# Designing a minibinder against an HTH cro/C1-type domain-containing protein

Target sequence: MALSYDPLWKKLIDKKMNKLELAKAAGFSTATLAKLSKNEYVALAVLEKICIALDCNIEDVVEIKKN

Starting binder: SSDDDSDAEAVARAVIRIARSLLKAVGKDLRLKRNGKLGKVSKSYRRVARAAKKRERKIRKVAKNKKGKNASDFIHQLGDDMWKDVYKAIRAAQ

Structure prediction before any mutation:
Amino acid sequence: MALSYDPLWKKLIDKKMNKLELAKAAGFSTATLAKLSKNEYVALAVLEKICIALDCNIEDVVEIKKN
Amino acid sequence: SSDDDSDAEAVARAVIRIARSLLKAVGKDLRLKRNGKLGKVSKSYRRVARAAKKRERKIRKVAKNKKGKNASDFIHQLGDDMWKDVYKAIRAAQ
């Protein structure tokens, strides 16, 4: 079982938004963007900002990958 | 926004909703396969869910008080603790 931000990347494709535009719109650093790209831990405030910027729910941002 | 009342309550709802959604996602993956590998994850999940309820009460209390200029910061810190617990439960499920 592993954490994945794949839903987020798919959401950006649907919205025709690239990763740098997301970081700017949500207000987080490129260092945080790198953590998201590596499926690493990010603070809850970052996930909240993403949900607000994309007008979406956390289920559209992160998933738990099964075995 | 700089409206303390509105900000603190909005933050509390968002944090709780996000943490509950993450706990629900972990719980969905723990629909029990009696294949033997999920027992320790179920125990960790119950511990995290119980701790999350305690943290939700604290978050609501802070939002209700509307005290201090840092109420939003405290709520985010408490929510982050909930998220860290969820993250640890995910790691334990390997």

All structures and binding effects described here were predicted computationally, and none should be taken as an experimental result.

## Round 1: V15N + R17Q + K84E

In the starting design, the first parent, binder Val15 and Arg17 on helix 1 met target Leu44 and Asn57 respectively, the latter through a hydrogen bond. Lys84 on helix 3 lay against target Tyr41. The variant ranked far lower and could not be placed reliably. Putting polar asparagine beside a leucine may have hurt, but the mutations were not separated.

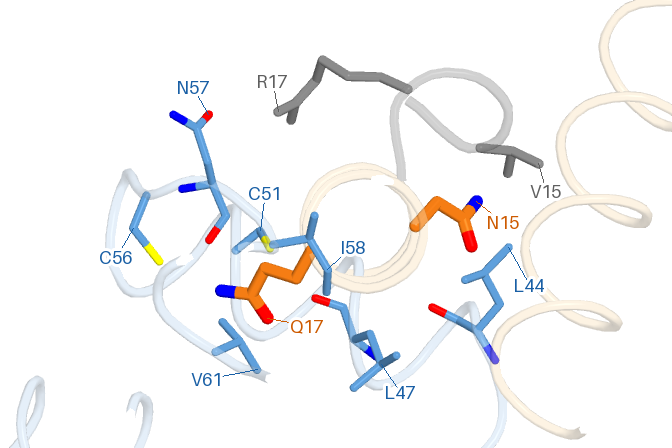
V15N + R17Q overlaid on the parent's pose near target Leu44 and Asn57, with old side chains gray, new ones orange and target residues blue. Here and below, any dashes link polar atoms that lie close in one sampled model; a bond that most other predictions lack is treated as absent in the text.

## Round 2: Y87E

Binder Tyr87 on helix 3 rested against target Leu3 and Tyr41. Glutamate was predicted to impair binding, and the pose became uncertain. A charged side chain probably could not replace the ring on this hydrophobic surface.

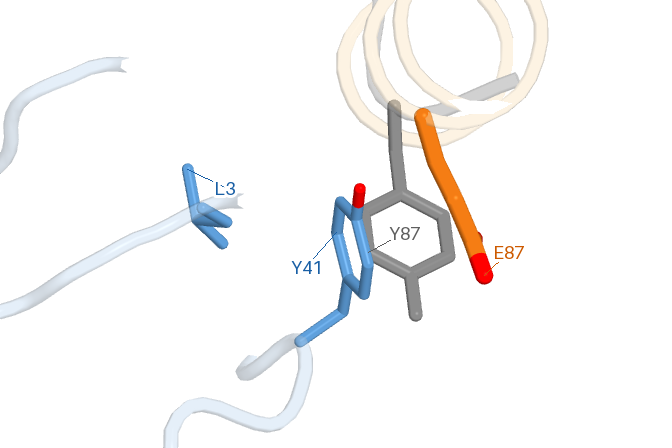
Y87E beside target Leu3 and Tyr41.

## Round 3: I18L + A25V + Q94E

On binder helix 1, Ile18 contacted target Leu44, Glu48 and Ile58, while Ala25 grazed target Ile64. The binder's terminal Gln94 brushed target Met1. Predicted affinity was essentially unchanged, so the parent stayed. Leu18 kept the same partners and Val25 reached target Glu59, Glu63 and Ile64, but binder His76 lost its hydrogen bond to target Glu48. These effects may have cancelled.

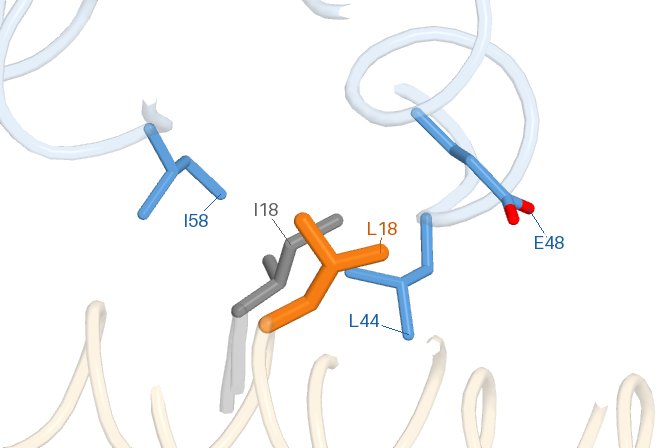
I18L among target Leu44, Glu48 and Ile58.

## Round 4: R31W + H76Y

Binder Arg31, in a loop, had no lasting target contact, while His76 on helix 3 touched and hydrogen-bonded to target Glu48. The pair brought a predicted gain and became the parent. Tyr76 kept the bond and added target Ala45, Trp31 stayed off the interface, and binder Leu30 reached target Met1. Either mutation could have been responsible.

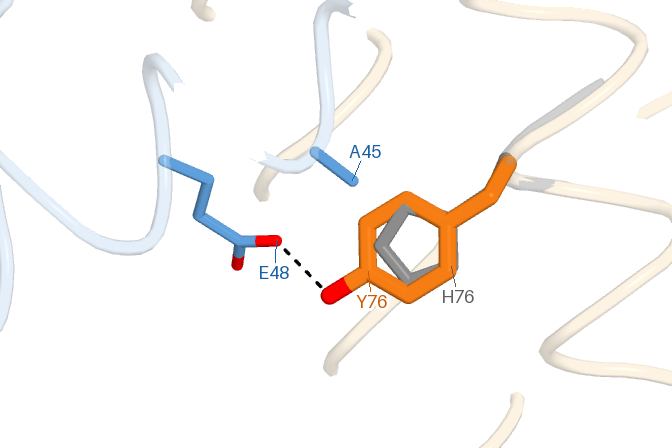
H76Y beside target Ala45 and Glu48.

## Round 5: I18M

Binder Ile18 sat among target Leu44, Glu48 and Ile58. With methionine there, predicted affinity was lower. The partners were unchanged and offered no explanation, though a more flexible chain may cost more to hold in place.

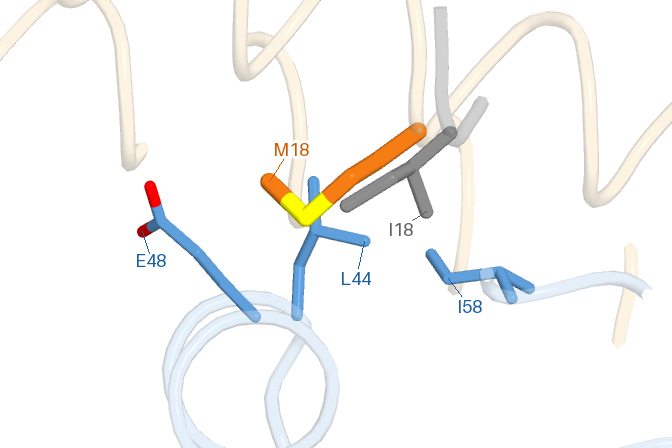
I18M among target Leu44, Glu48 and Ile58.

## Round 6: Y76H + K84W + A93S

Along binder helix 3, Tyr76 met target Ala45 and Glu48, Lys84 met target Tyr41, and Ala93 skimmed target Met1. The variant was predicted to bind more tightly and replaced the parent. His76 retained the Glu48 hydrogen bond, Trp84 lay against Tyr41, and Ser93 bonded to the Met1 backbone, although binder Asp80 lost its bond to Tyr41. The aromatic contact and the serine bond were both plausible contributors.

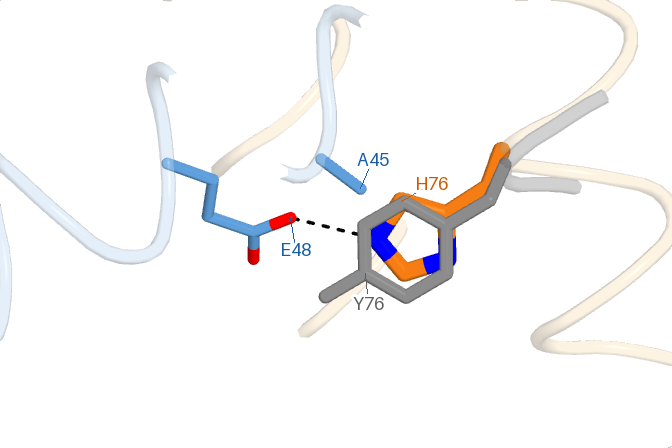
Y76H beside target Ala45 and Glu48.

## Round 7: A19I + D29F + I90M

Binder Ala19 on helix 1 grazed target Leu44, loop residue Asp29 touched target Met1, and Ile90 on helix 3 contacted target Met1, Ala2 and Ile64. A large predicted loss followed. Ile19 and Phe29 added contacts, but Met90 traded Met1 and Ala2 for target Leu3. Binder Val26 and Leu30 also left Met1, and Ser93 lost its bond there, suggesting that the added bulk disturbed the fit at the target's N-terminus.

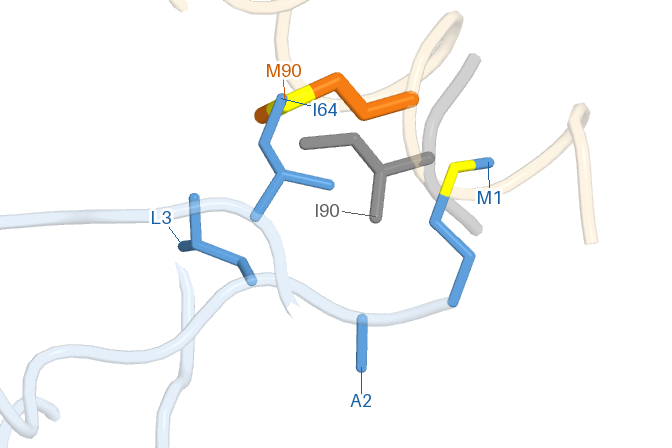
I90M near target Met1, Ala2, Leu3 and Ile64.

## Round 8: S93F

Binder Ser93 touched target Met1 and hydrogen-bonded to its backbone. Phenylalanine ranked far lower. It still contacted Met1 and made a bond between backbones, but the missing hydroxyl or the ring's size may have mattered more.

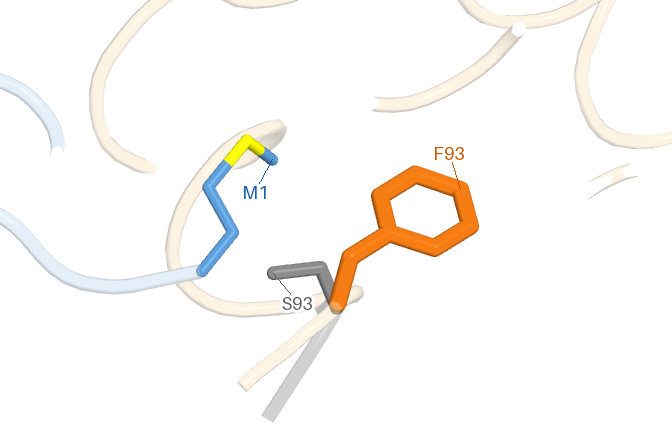
S93F beside target Met1.

## Round 9: A25G + G79P

Binder Ala25 lay against target Ile64, and Gly79 on helix 3 only brushed target Leu44. Predicted affinity was much lower, with no dependable pose. Both substitutions tend to destabilize helices, so the binder's fold may have suffered.

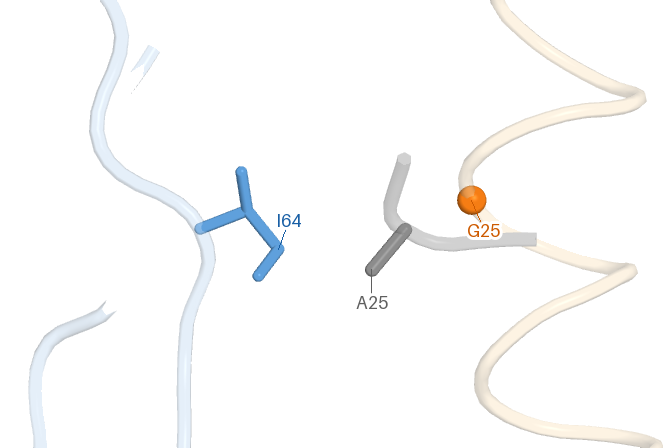
A25G overlaid on the parent's pose near target Ile64.

## Round 10: Q94M

In this parent, binder Gln94 hydrogen-bonded to the backbone of target Met1. Methionine was predicted to impair binding greatly. It made only a glancing contact with Met1, and losing the polar amide was a likely cause.

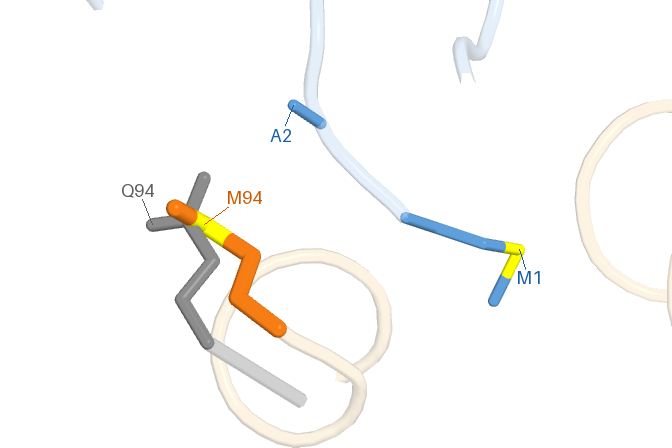
Q94M near target Met1 and Ala2.

## Round 11: L22Y

Binder Leu22 on helix 1 nestled against target Ile58. The tyrosine variant ranked far lower, and its placement was unreliable. The rigid, hydroxyl-tipped ring probably did not fit this hydrophobic space.

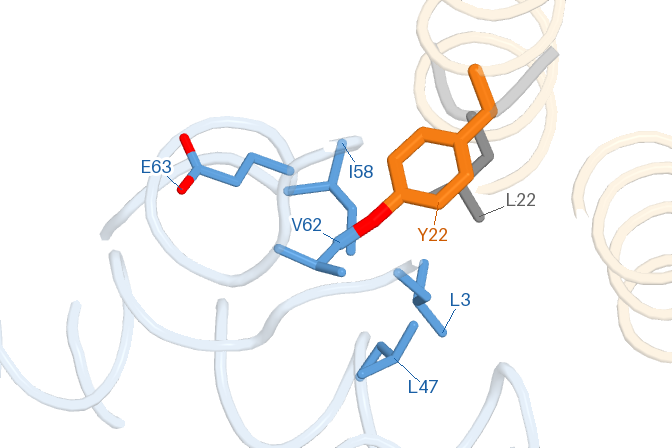
L22Y near target Leu3, Leu47, Ile58 and Val62.

## Round 12: Q94L

Leucine replaced binder Gln94, which bonded to the target Met1 backbone. The predicted loss was large. Leu94 lay against Met1, but that bond disappeared, as did the one from binder Ser93. As in round 10, a nonpolar side chain seemed a poor substitute here.

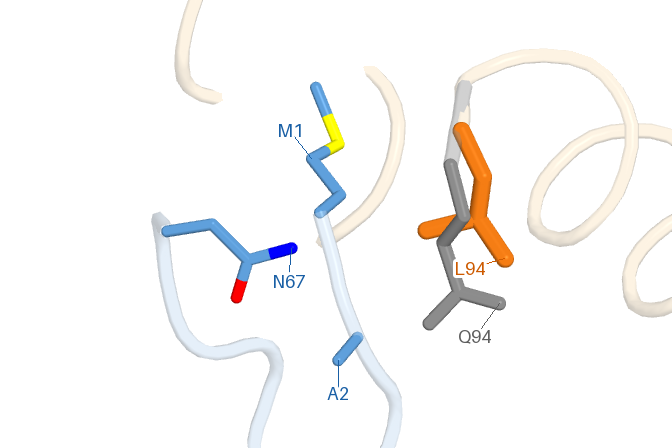
Q94L near target Met1, Ala2 and Asn67.

## Round 13: A25M

The methyl group of binder Ala25 touched target Ile64. Methionine was predicted to improve binding and was carried forward. It spanned target Glu59, Val62 and Ile64, and binder Leu22 gained Val62, while Leu30 left target Met1. The longer chain probably covered hydrophobic surface beyond alanine's reach.

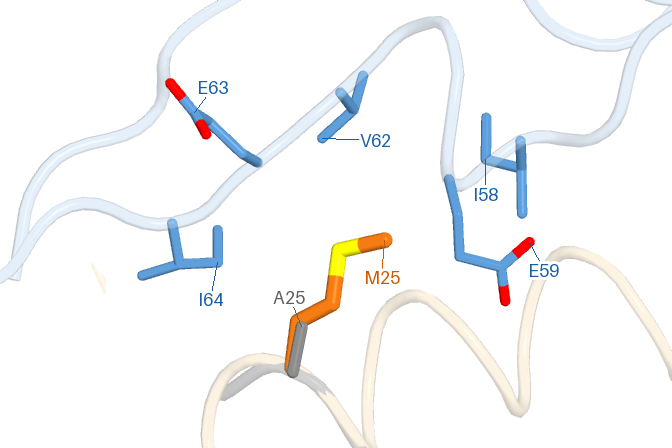
A25M beside target Glu59, Val62 and Ile64.

## Round 14: V15M + Y87Q + R91D

Binder Val15 contacted target Leu44, Tyr87 contacted target Leu3 and Tyr41, and Arg91 on helix 3 had no regular partner. The variant was predicted to bind far more weakly. Met15 added target Glu48, and both Gln87 and Asp91 hydrogen-bonded to Tyr41. However, position 87 lost Leu3 and binder Trp84 lost Tyr41, so the new bonds apparently could not make up for the aromatic packing.

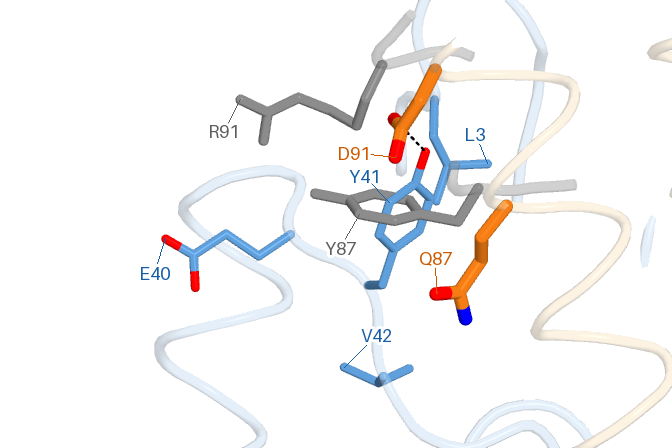
Y87Q + R91D near target Leu3 and Tyr41.

## Round 15: I18M + R91D + S93F

Binder Ile18 met target Leu44, Glu48 and Ile58, Arg91 had no steady partner, and Ser93 bonded to the target Met1 backbone. The combination ranked lower. Met18 kept its neighbours and Asp91 stayed unengaged, but Phe93 made no hydrogen bond and binder Val15 left Leu44. The result agreed in direction with the earlier single tests of I18M and S93F.

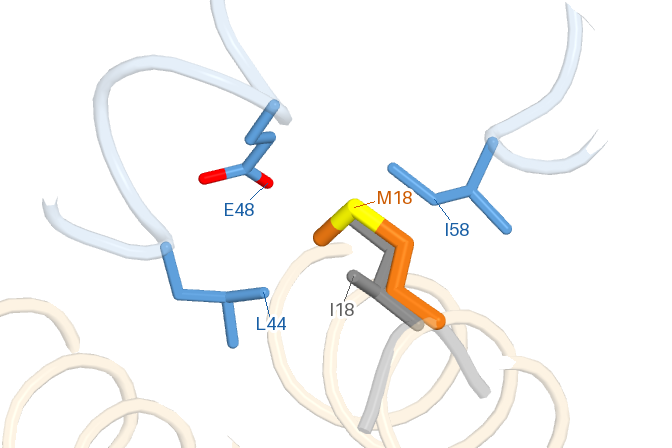
I18M among target Leu44, Glu48 and Ile58.

## Round 16: I18M + H76Y

Binder Ile18 contacted target Leu44, Glu48 and Ile58, while His76 touched target Ala45 and bonded to Glu48. The variant ranked about level with the parent, which was retained. Met18 kept the same partners, Tyr76 added packing against Glu48, and binder Asp80 bonded to target Tyr41 again. Tyrosine may have offset a methionine penalty, though it was never tested alone.

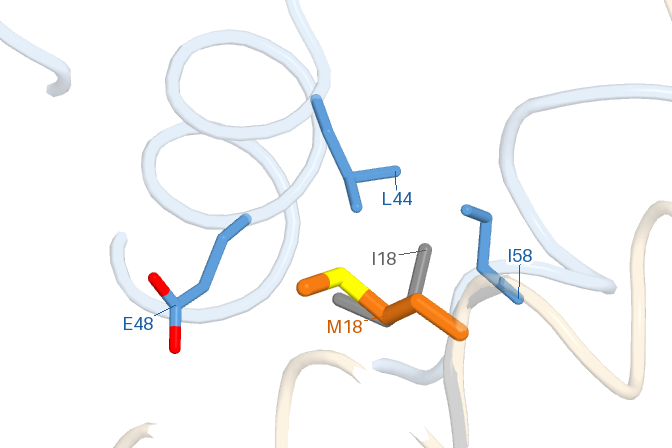
I18M beside target Leu44, Glu48 and Ile58.

## Round 17: I18Y + H76R + W83F

Binder Ile18 and His76 had the contacts just described. Trp83 on helix 3 lay among target Leu3, Tyr41, Leu44 and Leu47 and hydrogen-bonded to the target Val42 backbone. Predicted affinity fell sharply. Arg76 formed a salt bridge with target Glu48, but Phe83, smaller and lacking the indole NH, lost Leu3 and the Val42 bond. Tyr18 kept its partners while binder Val15, Leu22 and Val26 lost contacts, so crowding along helix 1 may also have contributed.

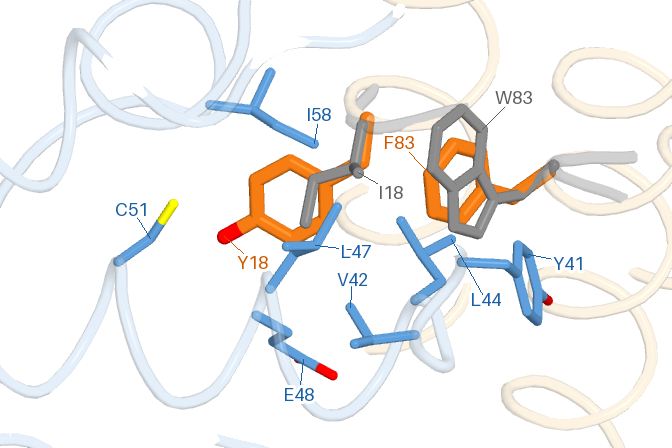
W83F + I18Y near target Tyr41, Val42, Leu44, Leu47 and Ile58.

## Round 18: Y87Q

Binder Tyr87 bridged target Leu3 and Tyr41. Glutamine alone produced a large predicted loss. It kept Tyr41 but lost Leu3, and binder Trp84 again lost Tyr41. Together with rounds 2 and 14, this suggested that the ring both covered the target and supported neighbouring contacts.

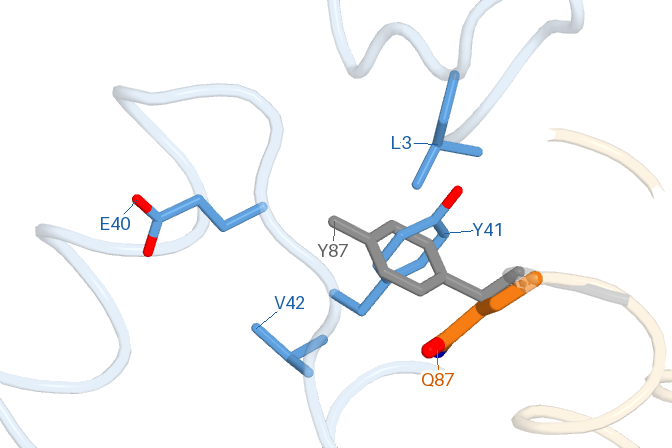
Y87Q near target Leu3 and Tyr41.

## The final design and what the target favors

The best design came from round 13 and carried A25M + R31W + K84W + A93S. It ranked far higher than the start, with a confidently predicted interface.

Final binder: SSDDDSDAEAVARAVIRIARSLLKMVGKDLWLKRNGKLGKVSKSYRRVARAAKKRERKIRKVAKNKKGKNASDFIHQLGDDMWWDVYKAIRASQ

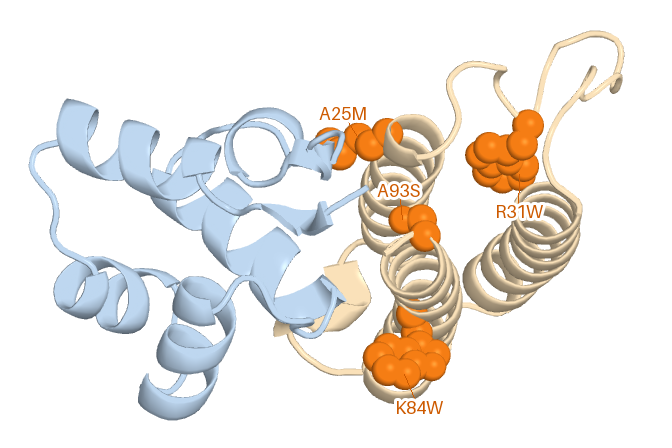
The final complex, with the target pale blue, the binder pale orange and side chains that differ from the start as orange spheres.

The predictions favored a hydrophobic interface built from binder helices 1 and 3. On helix 1, aliphatic Val15, Ile18 and Leu22 covered the target's Leu44, Ile58 and Val62, and the longer Met25 extended the packing to target Ile64. On helix 3, aromatic Trp83, Trp84 and Tyr87 gathered around target Tyr41, with Trp83 and Tyr87 also reaching target Leu3. Binder Ile90 covered the target's N-terminus and Ile64. Single mutations gave the clearest support to Leu22, Met25 and Tyr87.

Polar groups were favored at particular sites: histidine or tyrosine at binder position 76 for target Glu48, and Ser93 and Gln94 near target Met1, although the Gln94 bond came and went. The final model also held hydrogen bonds from binder Ser21 to target Glu59, and from binder Asp80 and Trp83 to the backbones of target Leu44 and Val42.

In the binder, the predictions argued against glutamate or glutamine at 87, tyrosine at 22, phenylalanine at 93, nonpolar residues at 94 and, less firmly, methionine at 18. Helix-breaking substitutions and replacement of Trp83 also looked risky, though both were tested only in combinations.